Tuning a minibinder against a Faecalibacterium isomerase

Target, a Faecalibacterium isomerase or one domain of it: MKRITSLALSAALLASLSTPVLAAPAISVDAAPTAAVLEEENSLWELPQADTPDMSNTVWSFAGGYIDGGEMTQAEMDESLAAYGGTLQFTFDAAGGAKMIQGGGTLNGTYQYLDDGSVGVIFDYNGEELRYACIFTWTDEGELLMVAISDVEGADGIYFVQ

Starting binder, 89 residues: MKRRSFFKRLFALVKAMLLILRLIRRYDGSSVEIRFRIGGRDYIFTFEKPDDGDLYEIVKQIRERLQFLLDNGVDFEDLEEVEIVKKYN

Computed backbone of the complex, before any changes:
């Protein structure tokens, strides 16, 4: 398992603790960059949700993640890519086939479109299934982002771009 | 600048999804009630655990509940607590 990703899989215990934030949180308005950012509320969500793309013949490259209860720093991204041998990609063909490519290694798998607009991906790793639920959203720059949610202990979110 | 605001909201939502997923998967019964304290308010939802542990069914339930909260104006950057408050066999 760890050899497929260098991302730490940990049972990070989120201790629910009292915070000083109470009934009327202070609204802090700085020199907000643009009204467009604040007014670009999604139609169904606060986050822009994208229609599921046609996965056929696409390549998706690692762009970060939410790992071990935190956003990956640039240094963590660089270290992770180096541990992968400089590459981490998901690829999808026209026949329902998928691959995870990392450095000198490849895992083979399949994908399927799911009823909720996500894409389910299953890779074969040493006879065990490695599953991802892939969800799509638009970045503020109009780039399509794939968020792959891992089926492993620790439950990581890995981000990919085309 | 606006890239940071988008990613902060994305990370907060992904964090909520991963916390829920972890709680559901650690519990070995049929369903759980999970309490979300967000901005000082409590929201309680029941999550069913599929017999085969199907990730896609679990993620679907999580997305439905989080969408309900988003539709009601919840800001996941204000997430304070996520915990199981009731368990069923």
């Amino acid at each position: 398992m760890k050899r497929i990703t260098s991302l730490a899989l940990s049972a990070a215990l989120l201790a629910s603790l009292s915070t000083p934030v109470l009934a009327a949180p202070a609204i802090s308005v700085d020199a907000a960059p643009t009204a467009a950012v604040l007014e670009e509320e999604n139609s169904l969500w606060e986050l822009p949700q994208a229609d599921t793309p046609d996965m056929s013949n696409t390549v998706w490259s690692f762009a970060g993640g939410y790992i071990d209860g935190g956003e990956m720093t640039q240094a963590e991204m660089d270290e992770s890519l180096a541990a992968y041998g400089g590459t981490l990609q998901f690829t999808f063909d026209a026949a329902g086939g998928a691959k995870m490519i990392q450095g000198g290694g490849t895992l083979n798998g399949t994908y399927q479109y799911l009823d909720d607009g996500s894409v389910g991906v299953i890779f074969d790793y040493n006879g065990e299934e490695l599953r991802y639920a892939c969800i799509f959203t638009w970045t503020d720059e109009g780039e399509l982002l794939m968020v792959a949610i891992s089926d492993v202990e620790g439950a990581d979110g890995i981000y990919f771009v085309q | 600048m606006k890239r940071r605001s988008f990613f902060k909201r994305l990370f907060a939502l992904v964090k909520a999804m991963l916390l829920i997923l972890r709680l559901i998967r650690r519990y070995d019964g049929s369903s759980v009630e999970i309490r979300f304290r967000i901005g000082g308010r409590d929201y309680i939802f029941t999550f069913e655990k599929p017999d085969d542990g199907d990730l896609y069914e679990i993620v679907k339930q999580i997305r439905e509940r989080l969408q309900f909260l988003l539709d009601n104006g919840v800001d996941f950057e204000d997430l304070e607590e996520v915990e199981i408050v009731k368990k069923y066999n």

Two binder helices cover the site. The first lays hydrophobic side chains against target L47, Y66, I149 and Y159. The second rests on target L114, G120 and A133, with a salt bridge to D116. Every structure and binding effect here is computed, so however plausible, none is a measurement.

Each mutant is built on the incumbent, the best design so far, and compared with it. All mutations are in the binder.

Could L21Y with R63N boost affinity? Result: no, predicted binding falls sharply. L21, in the first helix, had rested on target A155. R63, in the second, had made the salt bridge and a backbone hydrogen bond to target D116 while touching I135. Short, neutral asparagine cannot form that bridge, and tyrosine may crowd its spot, but the mutant yields no reliable pose and either mutation could be responsible.

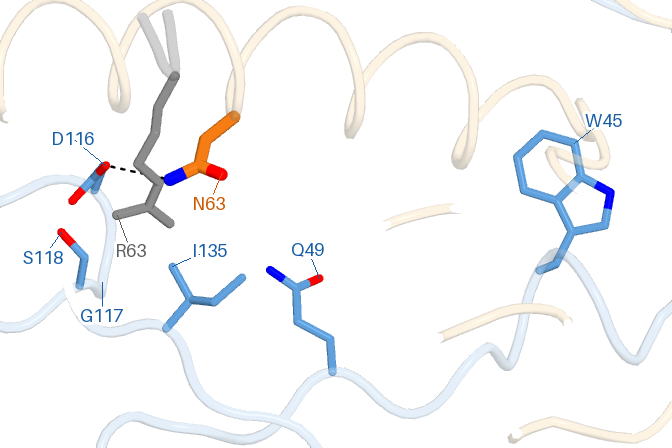
R63N near target D116 and I135, with the old side chain gray, the new one orange and target residues blue. The close-ups each come from a single predicted structure, whose polar contacts are dashed; some don't hold up in repeat predictions, and the text doesn't count them.

Is the F11M mutant a stronger binder than the incumbent? Result: no, it is predicted to be weaker. In the first helix, F11 spans target Y66, E71 and Y159, whereas methionine keeps only Y159 and the binder shifts. A broad, flat ring probably suits these tyrosines better than a flexible chain.

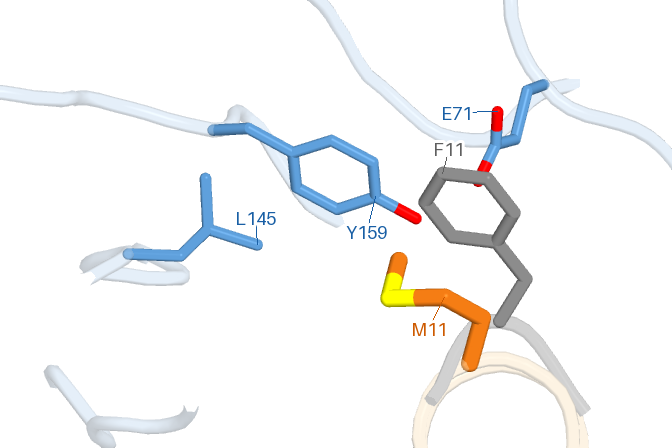
F11M beside target E71 and Y159, with the old binder overlaid on the new pose.

True or false: with Y56F, the binder no longer binds as well as the incumbent. Result: false, it is expected to bind about as well. Removing the hydroxyl from this second-helix ring costs a hydrogen bond to the backbone of target V121. The ring keeps target L114, G120 and A133 and adds I122 and R131, which may compensate. The incumbent stays.

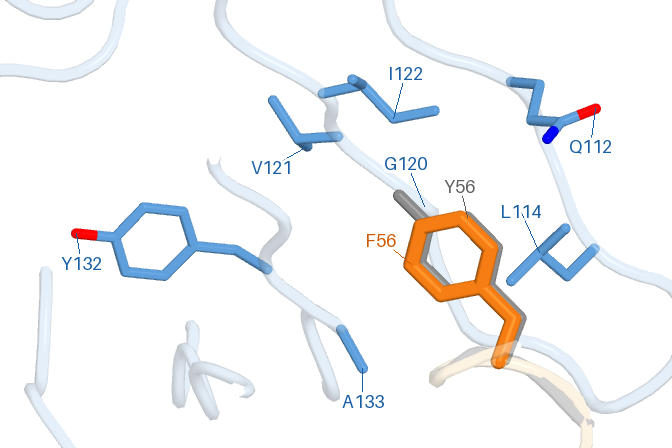
Y56F among target L114, V121 and A133, with the old binder overlaid on the new pose.

Does binding survive R9Q and E80K intact? Result: no, it weakens in the model. R9, in the first helix, only grazes target E46 and L47, and glutamine makes no lasting contact. Position 80, on a strand, is off the interface either way. The binder shifts, and its F6 loses target T139 and D140 while its F7 gains W138. The contacts leave the cause unclear.

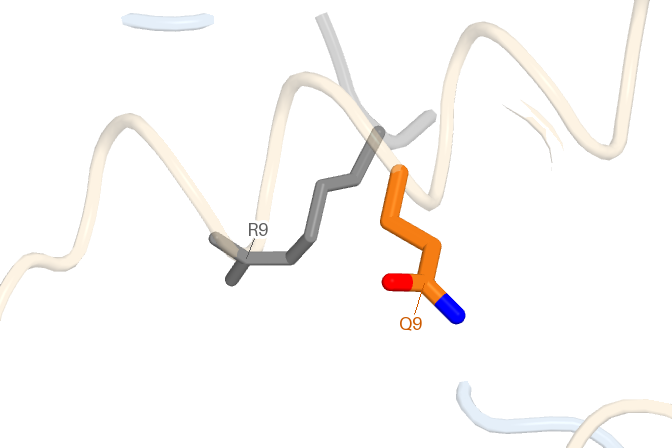
R9Q, with the old binder overlaid on the new pose and no target residue near enough to draw.

Could Y56F together with F76L raise affinity? Result: yes, it likely does. F56 makes the same contacts as before, and binder D54 gains a salt bridge to target R131. Since Y56F alone was neutral, F76L appears to make the difference, at least in this pairing. Neither residue at loop position 76 steadily touches the target here, so the effect may be indirect. Both mutations carry forward.

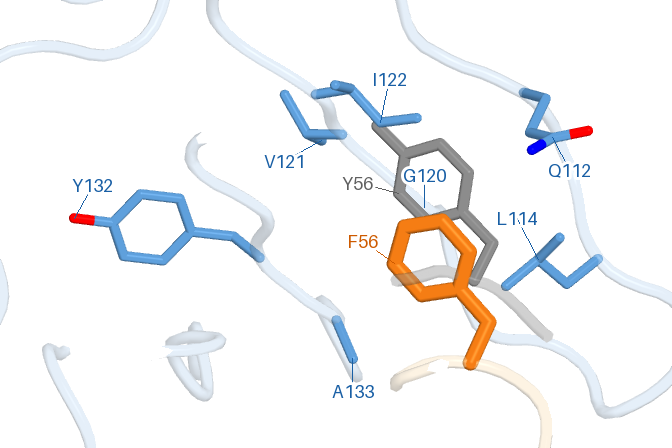
Y56F beside target L114, G120, I122 and A133.

Is the mutant with L18A and L55N a stronger binder? Result: no, it is modelled as weaker. In the first helix, L18 covers target I149, A155 and D156, while alanine reaches only D156. In the second, L55 covers target R131, Y132 and D151, while asparagine keeps only R131. New contacts appear elsewhere, but probably cannot replace the lost hydrophobic packing. Neither leucine is tested alone.

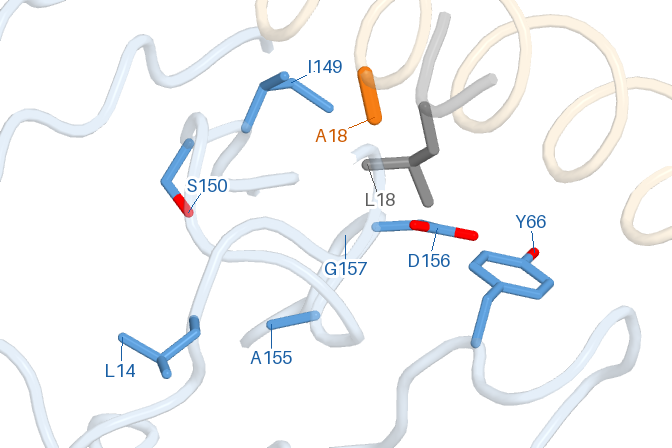
L18A facing target I149, A155 and D156.

True or false: K15R, L19F and L21V together leave the binder behind the incumbent. Result: true, predicted binding drops. Along the first helix, position 15 trades target Y66 for L17, the new F19 picks up target L14 and L17, and position 21 remains marginal. Binder L18 also loses target A155. The new contacts may draw the helix from a better seat, though no single mutation can be blamed.

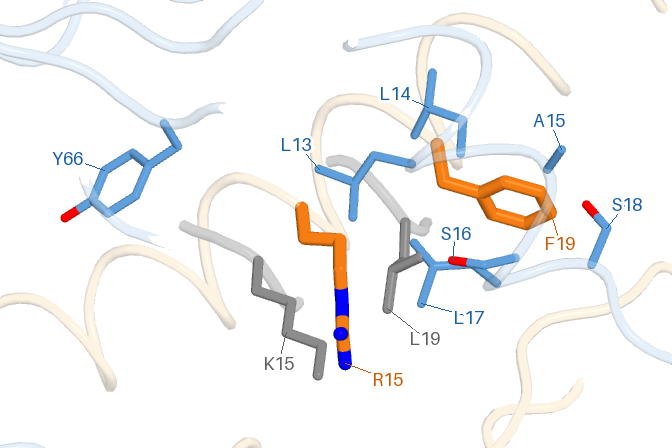
L19F and K15R near target L14, L17 and Y66.

Does binding survive F56L intact? Result: no, it is predicted to weaken greatly. F56 had filled the patch around target L114, G120, I122, R131 and A133, and with leucine no trustworthy pose emerges. Hydrophobicity alone seems insufficient: the patch probably needs the breadth of a ring, which tyrosine and phenylalanine both offer.

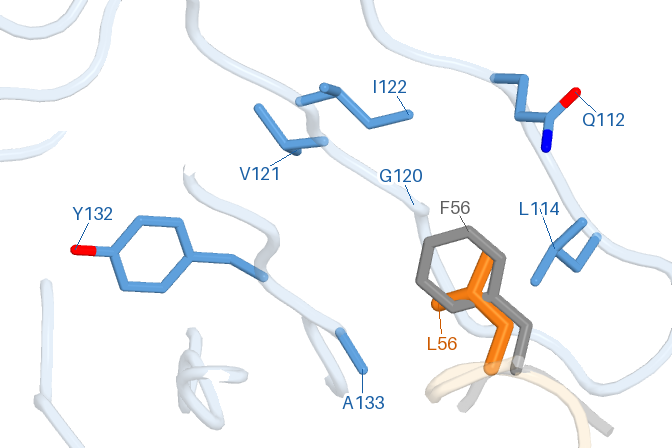
F56L among target L114, G120, I122 and A133.

Could Y43F strengthen binding? Result: no, binding likely stays level. This strand position has no lasting target contact with or without its hydroxyl, so the incumbent is kept.

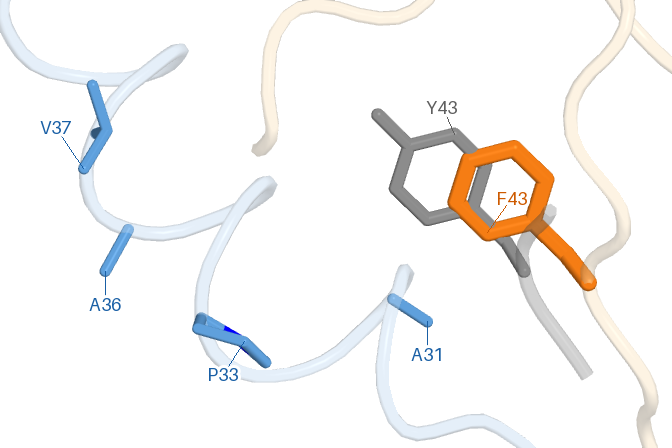
Y43F with target A31, P33, A36 and V37.

Is the mutant with S5T and R22K a stronger binder? Result: no, the two designs are predicted to be equivalent. These conservative first-helix swaps give up a faint touch on target D140 and packing on target L13, respectively. Hydrogen bonds appear elsewhere, to target D140 and W45, perhaps evening things out. Neither mutation is kept.

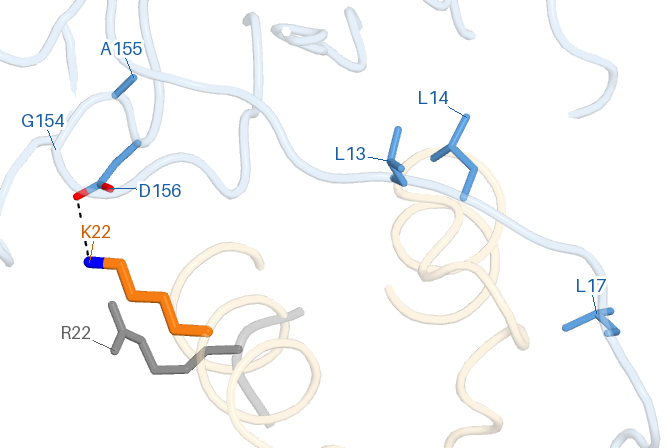
R22K near target L13, G154 and D156.

True or false: R9K with F56N binds less well than the incumbent. Result: true, and the predicted loss is large. Lysine at position 9 touches target W45 but gives up arginine's hold on E46 and L47. Asparagine at 56 retains only target L114, and binder D54 loses its bridge to target R131. Given F56L, the missing ring is the likelier cause, though R9K may contribute.

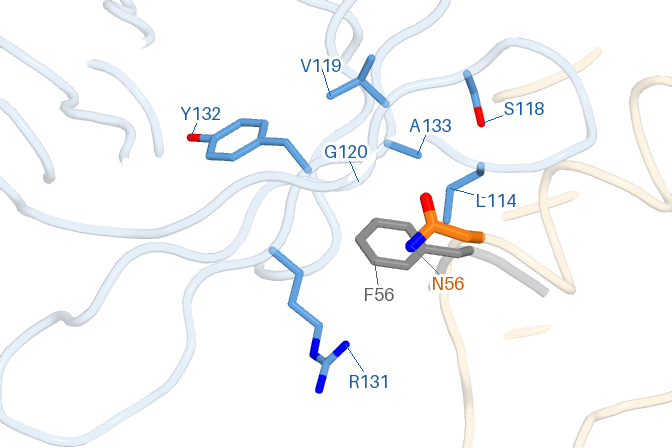
F56N beside target L114, G120 and A133.

Does binding survive L13Y intact? Result: yes, and it is predicted to improve. Both side chains at this first-helix position lie on target L47. The pose adjusts, bringing binder F45 and F68 onto target V29 and letting binder D75 hydrogen-bond to target W45. The larger ring may help by reseating the binder. This mutant becomes the incumbent.

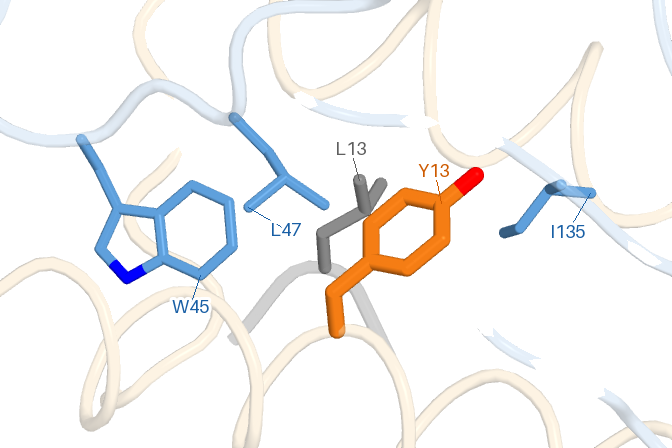
L13Y beside target W45, L47 and I135.

Could V14I, K15R and R22Q boost affinity? Result: yes, they likely do. In the first helix, isoleucine keeps target Y66 and extends to V147, plausibly filling a hydrophobic gap with its extra carbon. R15 stays on target Y66, and position 22 still only skims the target. Binder F7 and F11 gain target L145 and G65, respectively. The credit belongs to the set, especially as K15R also appeared in a weaker mutant. All three carry forward.

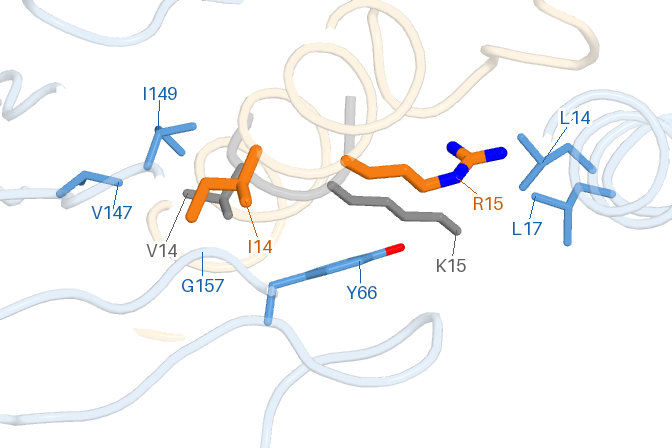
V14I and K15R near target Y66, V147 and I149.

Is the mutant with L70I and E81S a stronger binder? Result: no, it is computed to be about equal. Isoleucine in the second helix sits on target W45 as leucine does, and the strand residue S81 merely brushes target T19. The incumbent stands.

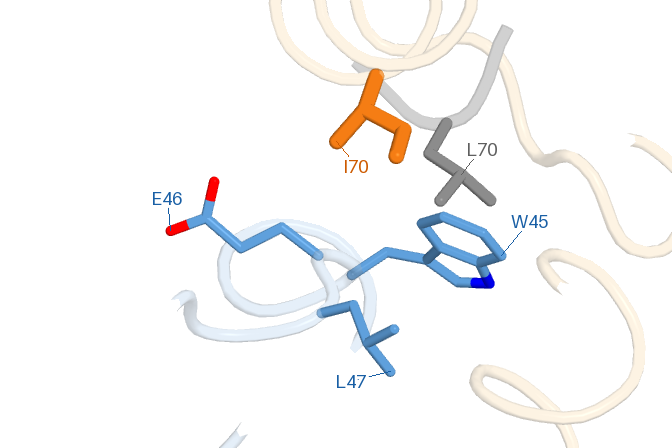
L70I beside target W45, E46 and L47.

True or false: L70I, N72R and E77N together reduce binding. Result: false, predicted binding is about unchanged. I70 again meets target W45, which loop position 77 only grazes before and after. Position 72, in the second helix, lets go of target A35, a contact that seems dispensable here. None of these is kept.

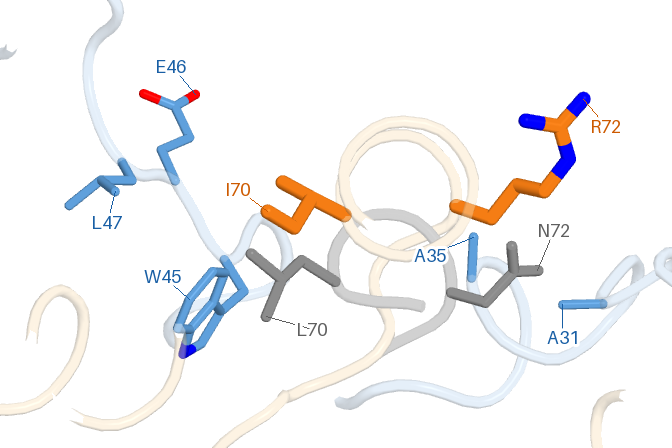
L70I and N72R near target A35 and W45.

The best design carries L13Y, V14I, K15R, R22Q, Y56F and F76L. It has a confidently modelled interface and is predicted to bind far better than the start.

Final binder: MKRRSFFKRLFAYIRAMLLILQLIRRYDGSSVEIRFRIGGRDYIFTFEKPDDGDLFEIVKQIRERLQFLLDNGVDLEDLEEVEIVKKYN

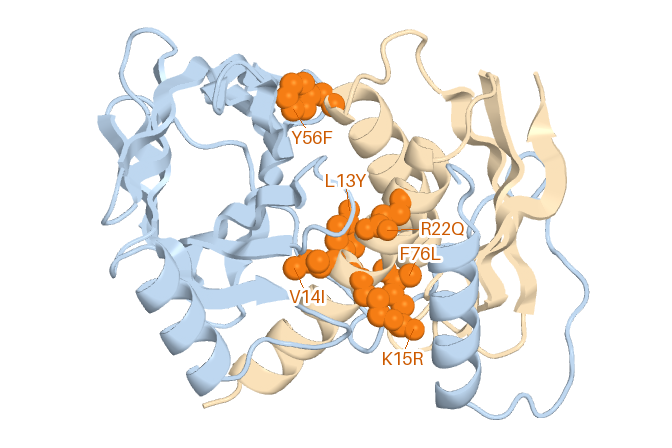
The final complex, with the target pale blue, the binder pale orange and side chains that differ from the start as orange spheres.

So what does this target want? The predictions favor aromatic rings at binder position 56, over target L114, G120 and A133, and at 11, against target Y66 and Y159. They also favor tyrosine at binder 13, on target L47, and leucine at 76, which meets target W45 in the final model. Evidence from combined mutations supports isoleucine at binder 14, leucines at 18 and 55, and arginines at 9 and 63, the last paired with target D116. Binder positions 5, 22, 43 and 70 appear tolerant of conservative swaps.

The models argue against replacing the rings at 11 and 56 with smaller or more flexible side chains, or stripping back the leucines at 18 and 55. Reaching for target L14 and L17 also looks unpromising if it costs the first helix its hold on Y66.